An arginine on a helix of CoA ester lyase from Herbaspirillum marked the site studied here. In the starting model, a tryptophan in the tail of a 91-residue minibinder rested against it, and the tail's backbone formed hydrogen bonds with it.

Target sequence: MSSPASARSYLFVPANRPDRYVKALDSGADAVIVDLEDAVAPSLKTQARDTLSDWLAQQEPPPVNLWVRINAADTPWHADDVRCFADAFAGRIAGIVLPKAEDCNTIRHIAQHFTGPHSQARVLPLIETAAGIAQMRPIAQAGRVERLAFGSIDLQVDLGIQCEPLEGELSHLRIEMVIASRLANIAQPVDGVTTSFDDEPFLAAAVSRARRSGFGAKLCIHPRQVNVVNQGFLPSDEEMVWARAVMDAVAKSDGGAISLNGKMIDKPVILQAERFLRQHR

Starting binder: GDDDDDDLSYDEIVKKAKKQAKKLLKMAKKAKGKSAKSYAEAAKKMLKEIKKLEKKPDDADNRKKVNKLGRKAQKYQIQLKRVQIGWQGDD

Co-folded model of the target and the binder:
Amino acid sequence: MSSPASARSYLFVPANRPDRYVKALDSGADAVIVDLEDAVAPSLKTQARDTLSDWLAQQEPPPVNLWVRINAADTPWHADDVRCFADAFAGRIAGIVLPKAEDCNTIRHIAQHFTGPHSQARVLPLIETAAGIAQMRPIAQAGRVERLAFGSIDLQVDLGIQCEPLEGELSHLRIEMVIASRLANIAQPVDGVTTSFDDEPFLAAAVSRARRSGFGAKLCIHPRQVNVVNQGFLPSDEEMVWARAVMDAVAKSDGGAISLNGKMIDKPVILQAERFLRQHR
Amino acid sequence: GDDDDDDLSYDEIVKKAKKQAKKLLKMAKKAKGKSAKSYAEAAKKMLKEIKKLEKKPDDADNRKKVNKLGRKAQKYQIQLKRVQIGWQGDD
Repeated sequence: MSSPASARSYLFVPANRPDRYVKALDSGADAVIVDLEDAVAPSLKTQARDTLSDWLAQQEPPPVNLWVRINAADTPWHADDVRCFADAFAGRIAGIVLPKAEDCNTIRHIAQHFTGPHSQARVLPLIETAAGIAQMRPIAQAGRVERLAFGSIDLQVDLGIQCEPLEGELSHLRIEMVIASRLANIAQPVDGVTTSFDDEPFLAAAVSRARRSGFGAKLCIHPRQVNVVNQGFLPSDEEMVWARAVMDAVAKSDGGAISLNGKMIDKPVILQAERFLRQHR
Repeated sequence: GDDDDDDLSYDEIVKKAKKQAKKLLKMAKKAKGKSAKSYAEAAKKMLKEIKKLEKKPDDADNRKKVNKLGRKAQKYQIQLKRVQIGWQGDD
């Protein structure tokens, strides 16, 4: 991964399905999360860990932008998951996804393993409980945090609420995650899953709302979601036409006043147009 | 404000947690695959743990443990449904 905000899609694959790892990596997703947590039933978790570690040991070169979602801090598998993937295999993965993140000290404990040849590994904390919401700013600032992820479905369970399909009830929390990310100087947050994978208009609408809210990526639970998510985080055709018009006007100015459609173009407008052009590539 | 757990007797909290674990067990026995077997095992273990807590005194620590088991059983019901379908499932 070449920049903090470059990944747009994070595709989950169950750790106990090694037959799907390569398919996930070949899906077009910008990142893959191999999941030891919710996708793996309790008595299968130890075997899934061994399956994943065996597979990682055989990959030369190591897979690009592969993350491991370990089990939560309050579970019996957490310590072994950390020892395996934050220590022994840290050099072969992009980082650790920490579910039910509630305490910046848990993140610091994981990150202590990222020394020497493993110095590039990161943590992606998943904010999905009331305690996680309350501790979101210290969590974002814990060090080695790539970006925050939002577990909006699990959050609804923890809060005892039931959101409308557009999750308007949670819009203020999405903005708070963006604020916490800015204060910590980390990448834009990753939005939570959409459980439907065969309703492309709904998924596209969910991505549009995430982008407008200041999110830069989305969690995916099926390969069919990946293209819609990747495209939805790019500037629209209309935004690209506007960005090209702004830069054309700048090029024609010869250092004089710059206007487009009767309106003055200032530095923030130019910077936004340049950002859109970079993102579109 | 009013918390349901604050209003309930210890016996009622235990009964509520048992109901959730029994629902999980019933769902897991109707489902197919290795994951379903795993959730059935987890449900049986939860029921044994709740039975042990039922015999303990009514205090804040024991109430917390019982409630945690009930919520865990509810979360496992959701996870079981998720692993029964699509890319995330056994099939």

All structures and binding effects described here were computed, and none was measured.

That arginine was the target's Arg20, and the tryptophan was the binder's Trp87. Nearby, the binder's third and fourth helices lay along the target's stretch from Asp38 to Leu44. Each variant was made from the best binder so far, the incumbent, and compared with it.

## Variant 1: Val83Arg

The binder's Val83, on the fourth helix, packed against the target's Ala39. As far as binding the target went, Val83Arg was predicted to be detrimental.

The arginine formed a hydrogen bond to the backbone of Ala39. Elsewhere, the binder gained contacts with the target's Ile153, Leu159 and Phe197, while its Ser38 stopped packing against the target's Ala41. These scattered changes suggested that the long, charged side chain had shifted the binder's seating.

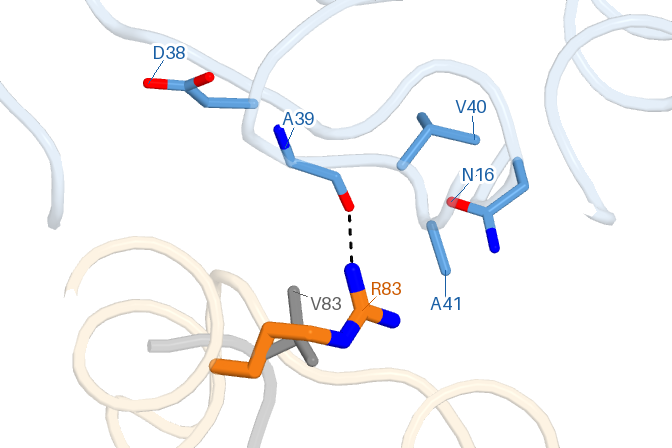
Val83Arg, with the old side chain in gray, the new one in orange and target residues including Asp38, Ala39 and Ala41 in blue. Dashes in these pictures mark polar contacts in a single prediction; the text follows the consensus of the predictions, so the two can differ.

## Variant 2: Ser38Phe, Tyr76Met, Gln79Tyr

The binder's Ser38 touched the target's Ala41 and hydrogen-bonded to Ser43. On the fourth helix, Tyr76 lay against the target's Pro42, and Gln79 hydrogen-bonded to the target's Asp38. Relative to the incumbent, the three replacements were predicted to strongly disfavor complex formation.

No reliable pose emerged. Lost hydrogen bonds and crowding by the new rings were plausible causes, but no single replacement could be blamed.

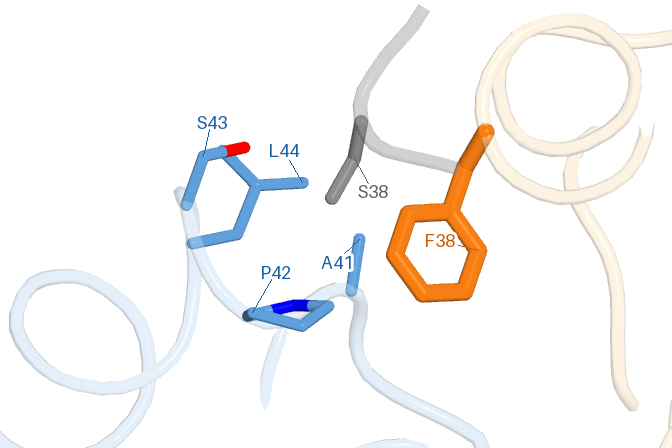
Ser38Phe beside the target's Ala41, Pro42, Ser43 and Leu44.

## Variant 3: Gln88Met

In the binder's tail, Gln88 hydrogen-bonded to the backbone of the target's Phe12 and Ile221 and packed against Pro14. With Gln88Met in place, predicted binding fell sharply.

The variant could not be placed on the target with confidence. Methionine lacks glutamine's amide, so the loss of those hydrogen bonds may have mattered in this sequence background.

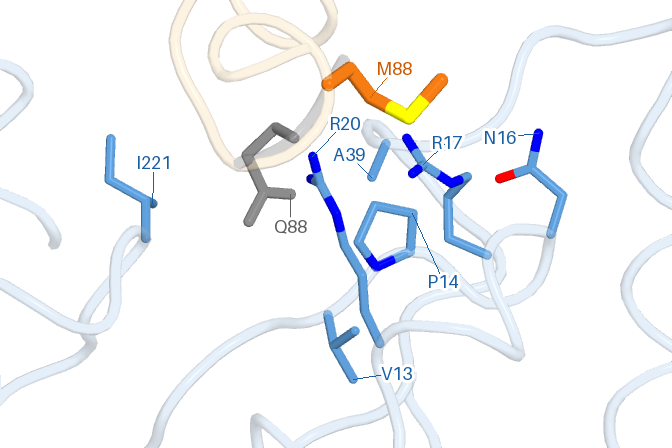
Gln88Met among target residues including Val13, Pro14, Arg20 and Ile221.

## Variant 4: Glu49Gln, Asn67Gly, Gln88Met

The same tail replacement was combined with changes at the binder's Glu49 and Asn67, helical residues without a stable target contact. This variant was modelled as a worse binder than the incumbent.

Its pose was again uncertain. The penalty was smaller than for Gln88Met alone, but no contacts were available to explain the difference.

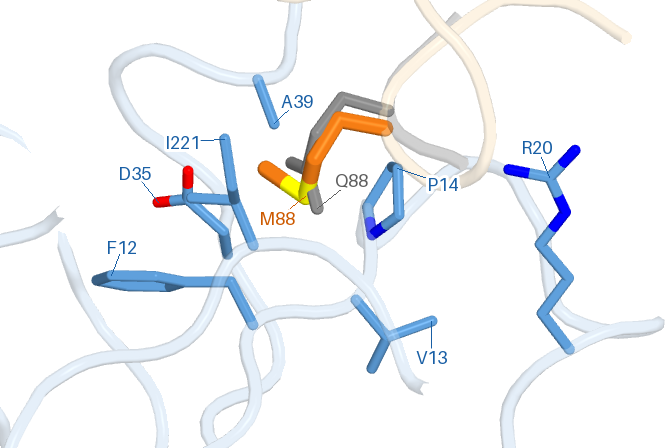
Gln88Met with target residues including Phe12, Pro14 and Ile221.

## Variant 5: Tyr39Arg, Glu41Tyr, Ile78Arg

On the binder's third helix, Tyr39 packed against the target's Ala41 and Pro42, and Glu41 grazed the target's Ser43. Ile78, on the fourth, just reached the target's Val157. For binding, the three replacements together were predicted to be highly detrimental.

No dependable arrangement of the complex was found. Removing an aromatic ring from a proline surface may have contributed, although that change was never tested alone.

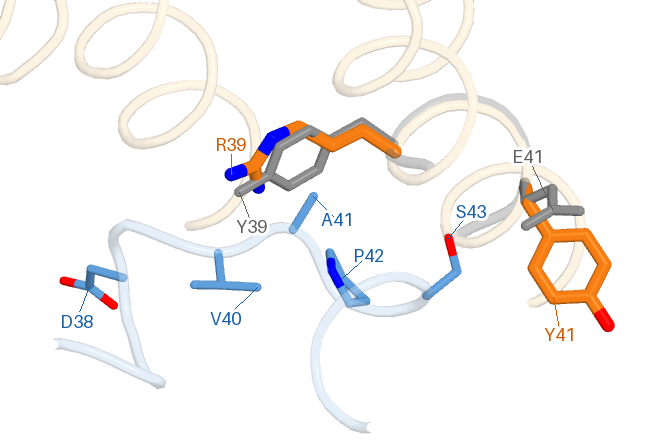
Tyr39Arg and Glu41Tyr laid onto the earlier design's pose, near the target's Ala41, Pro42 and Ser43.

## Variant 6: Val83Asn

The binder's Val83, still resting on the target's Ala39, was next changed to asparagine. Relative to the incumbent, Val83Asn seemed in the model to favor complex formation, and it was carried forward.

Asn83 only brushed Ala39. The binder's Gln88 stopped packing against the target's Pro14, and its Asp90 lost a backbone hydrogen bond to the target's Arg17. These losses did not explain the gain, though the position evidently accepted a compact amide better than a long cation.

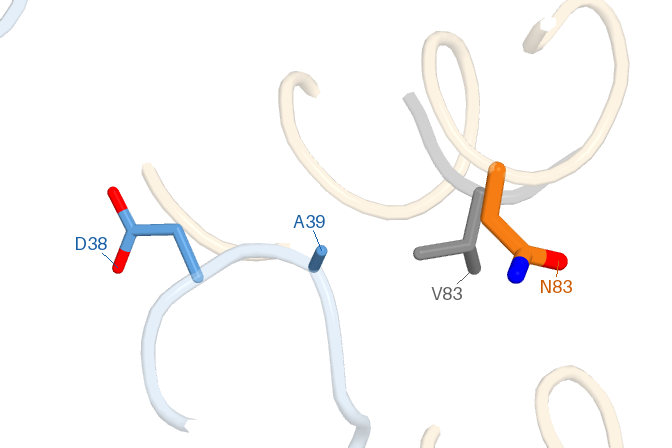
Val83Asn next to the target's Asp38 and Ala39.

## Variant 7: Asp3Gly, Gln88Met, Asp91Asn

In the new incumbent, Gln88 merely skimmed the target's Arg20, and neither Asp3 nor Asp91 had a lasting target contact. With all three replacements in place, predicted binding rose, and this variant became the incumbent.

Met88 packed against the target's Phe12, Pro14 and Ile221, a nonpolar cluster suited to its flexible side chain. The backbone of Asn91 hydrogen-bonded to Arg20, while Gly3 made no steady contact. The binder's Trp87 also reached the target's Leu11, and its Asp90 regained the bond to Arg17.

Methionine had fared badly in both variants that retained Val83. It may have cost less here because the glutamine was already largely disengaged. Removing two negative charges could also have helped, so the credit belonged to the combination.

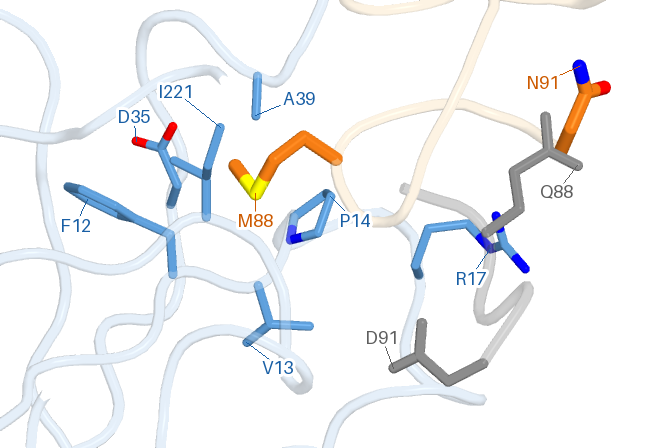
Gln88Met and Asp91Asn, with the old binder laid onto the new pose, near the target's Phe12, Pro14, Arg17 and Ile221.

## Variant 8: Arg82Tyr

Arg82, on the binder's fourth helix, lightly touched the target's Ile153 and Asp154. The Arg82Tyr variant was predicted to be a worse binder than the incumbent.

The tyrosine packed against the target's Thr195, but the tail lost its contact with the target's Leu11 and the backbone hydrogen bonds made by Asp90 and Asn91. The rigid ring appeared to gain local packing at the tail's expense.

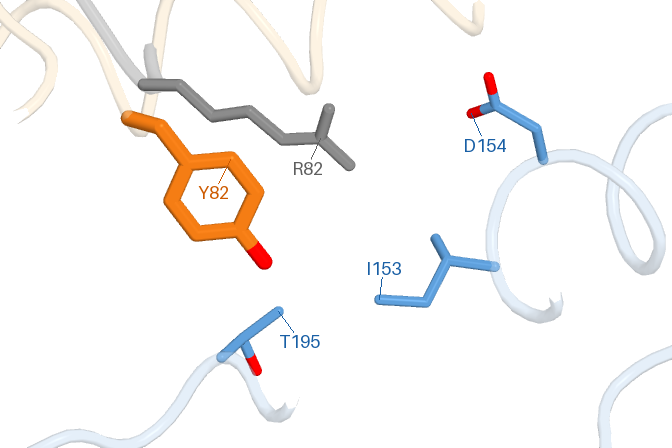
Arg82Tyr near the target's Ile153, Asp154 and Thr195.

## Variant 9: Tyr76Leu

The binder's Tyr76 lay against the target's Pro42. In terms of computed binding, Tyr76Leu was detrimental.

Leucine kept no stable contact with the target. Aromatic rings often stack well on proline, and the shorter, branched side chain probably could not span the gap.

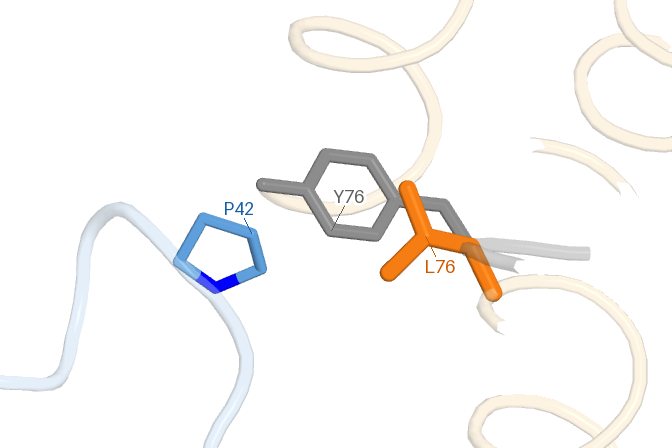
Tyr76Leu beside the target's Pro42.

## Variant 10: Lys34Trp

Lys34, on the binder's third helix, packed against the target's Leu44. Compared with the incumbent, Lys34Trp was expected to disfavor complex formation severely.

The model gave no trustworthy pose. Lysine can lay its slender carbon chain along a nonpolar neighbor, whereas a bulky indole may not have fitted.

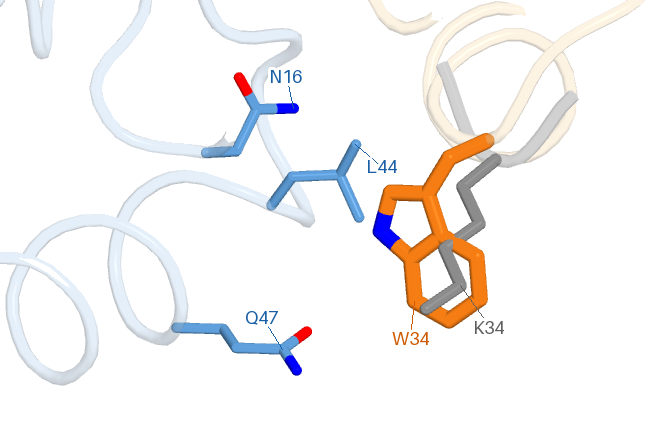
Lys34Trp laid onto the earlier design's pose, with the target's Asn16, Leu44 and Gln47.

## Variant 11: Gln79Asn

The binder's Gln79 both packed against and hydrogen-bonded to the target's Asp38. With Gln79Asn in place, modelled binding rose, and the replacement was kept.

Asn79 made the same kinds of contact, so these alone did not account for the gain. Being one methylene shorter, asparagine may have given up less freedom of motion in forming the bond.

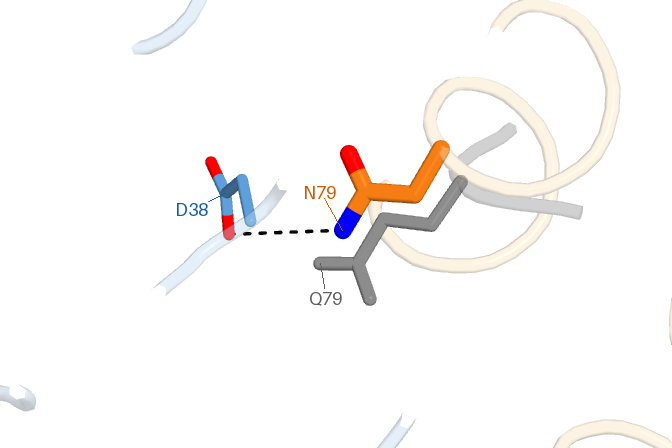
Gln79Asn beside the target's Asp38.

## Variant 12: Arg82Leu

The binder's Arg82 now grazed the target's Ile153 and Thr195. The Arg82Leu variant was predicted to be about as good a binder as the incumbent, which stayed in place.

Leucine made only glancing contact with the target's Ile221. The positive charge thus seemed dispensable, and the earlier penalty for tyrosine more likely arose from its ring.

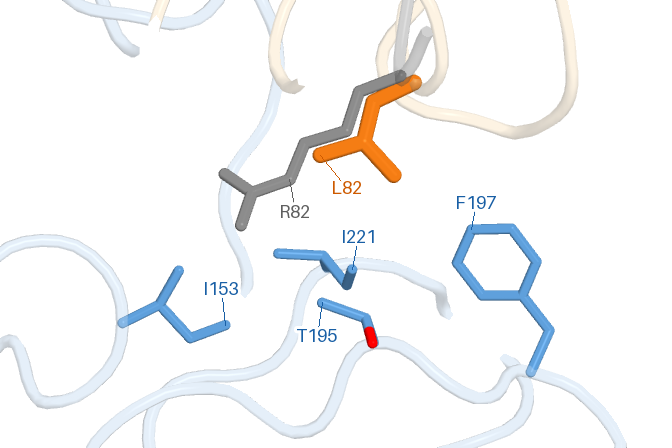
Arg82Leu among the target's Ile153, Thr195, Phe197 and Ile221.

## Variant 13: Gly1Ser

Gly1, at the binder's amino terminus, had no persistent target contact. As far as predicted binding went, Gly1Ser was neutral, and it was not adopted.

Serine likewise found no steady partner, as might be expected at a loose end outside the interface.

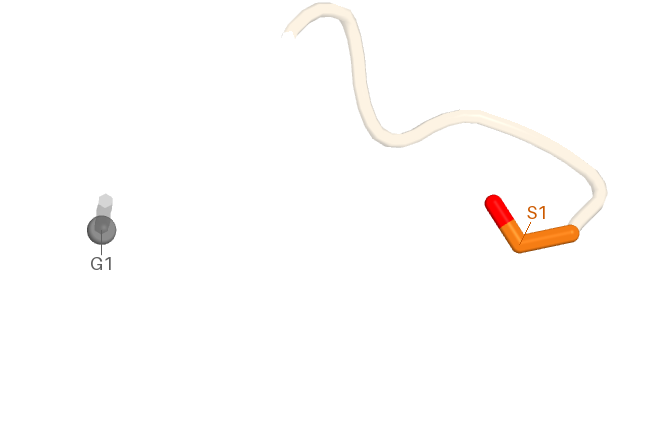
Gly1Ser, with the old binder laid onto the new pose and no target residue close enough to be drawn.

## Variant 14: Ala60Lys, Gln74Met, Asn79Gln

On the binder's fourth helix, Ala60 had no regular target contact, Gln74 brushed the target's Val157, and Asn79 bonded to the target's Asp38. Relative to the incumbent, the three replacements seemed to disfavor the modelled complex.

Neither Lys60 nor Met74 engaged the target steadily, while Gln79 kept the contacts with Asp38. The result agreed with the earlier preference for asparagine, although the other replacements could have contributed.

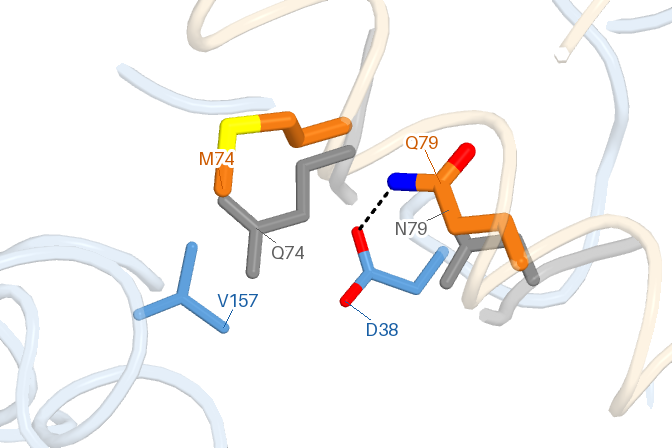
Asn79Gln and Gln74Met with the target's Asp38 and Val157.

## Variant 15: Asn91Gln

The binder's carboxy-terminal Asn91 hydrogen-bonded through its backbone to the target's Arg20. With Asn91Gln in place, predicted binding stayed about level, and the incumbent was retained.

Gln91 only skimmed the target's Arg17, and the binder's Asp90 lost its bond to that residue. The hydrogen bonds at the very tip of the tail therefore seemed to contribute little.

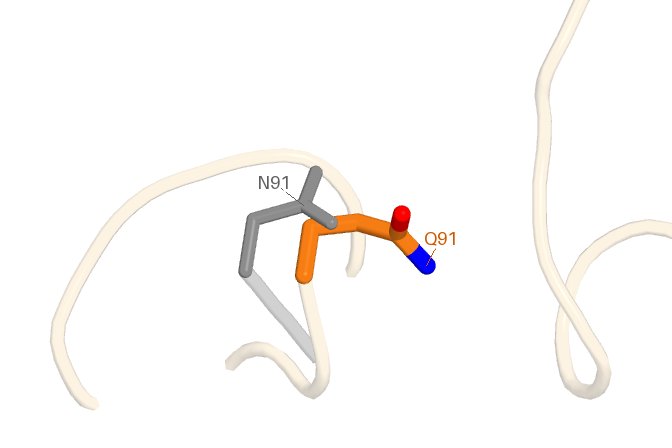
Asn91Gln, with no target residue near enough to be drawn.

## What the target wanted from a binder

The best design was variant 11, which carried Asp3Gly, Gln79Asn, Val83Asn, Gln88Met and Asp91Asn. It was predicted to bind far better than the start, and its interface was modelled with confidence.

Final binder: GDGDDDDLSYDEIVKKAKKQAKKLLKMAKKAKGKSAKSYAEAAKKMLKEIKKLEKKPDDADNRKKVNKLGRKAQKYQINLKRNQIGWMGDN

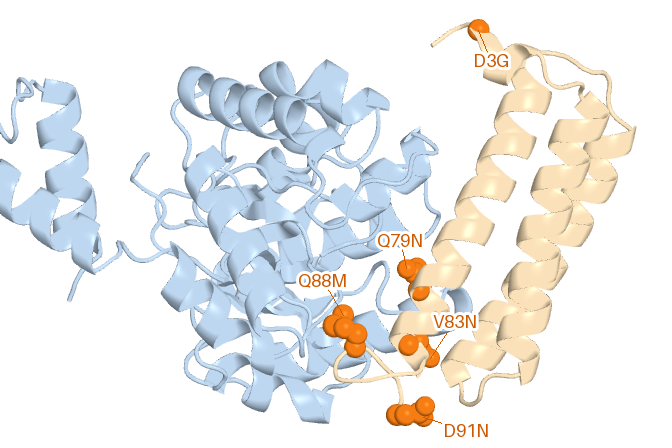
The whole final complex, with the target in pale blue, the binder in pale orange and side chains that differ from the start as orange spheres.

The predictions favored a tail with two nonpolar anchors. The binder's Trp87, never replaced, lay among the target's Leu11, Val13, Arg20, Lys23, Ala24, His222 and Pro223. Met88 covered the target's Phe12, Pro14 and Ile221, but was favored only alongside Asn83, Gly3 and Asn91. The backbone beyond it engaged the target's Arg17 and Arg20.

Along the helices, the predictions favored short amides at binder positions 79 and 83 and an aromatic ring at 76. The best design also kept Tyr39 against the target's Pro42, a small hydrogen-bonding Ser38 and a slender Lys34. Its Lys68 formed a salt bridge with the target's Asp74, and its Lys75 with Asp38 and Asp154, though neither lysine was varied.

The models argued against large rings at binder positions 34 and 82, arginine at 83 and leucine at 76. Phenylalanine at 38, arginine at 39 and tyrosine at 79 were also suspect, but were tested only in combination with other replacements.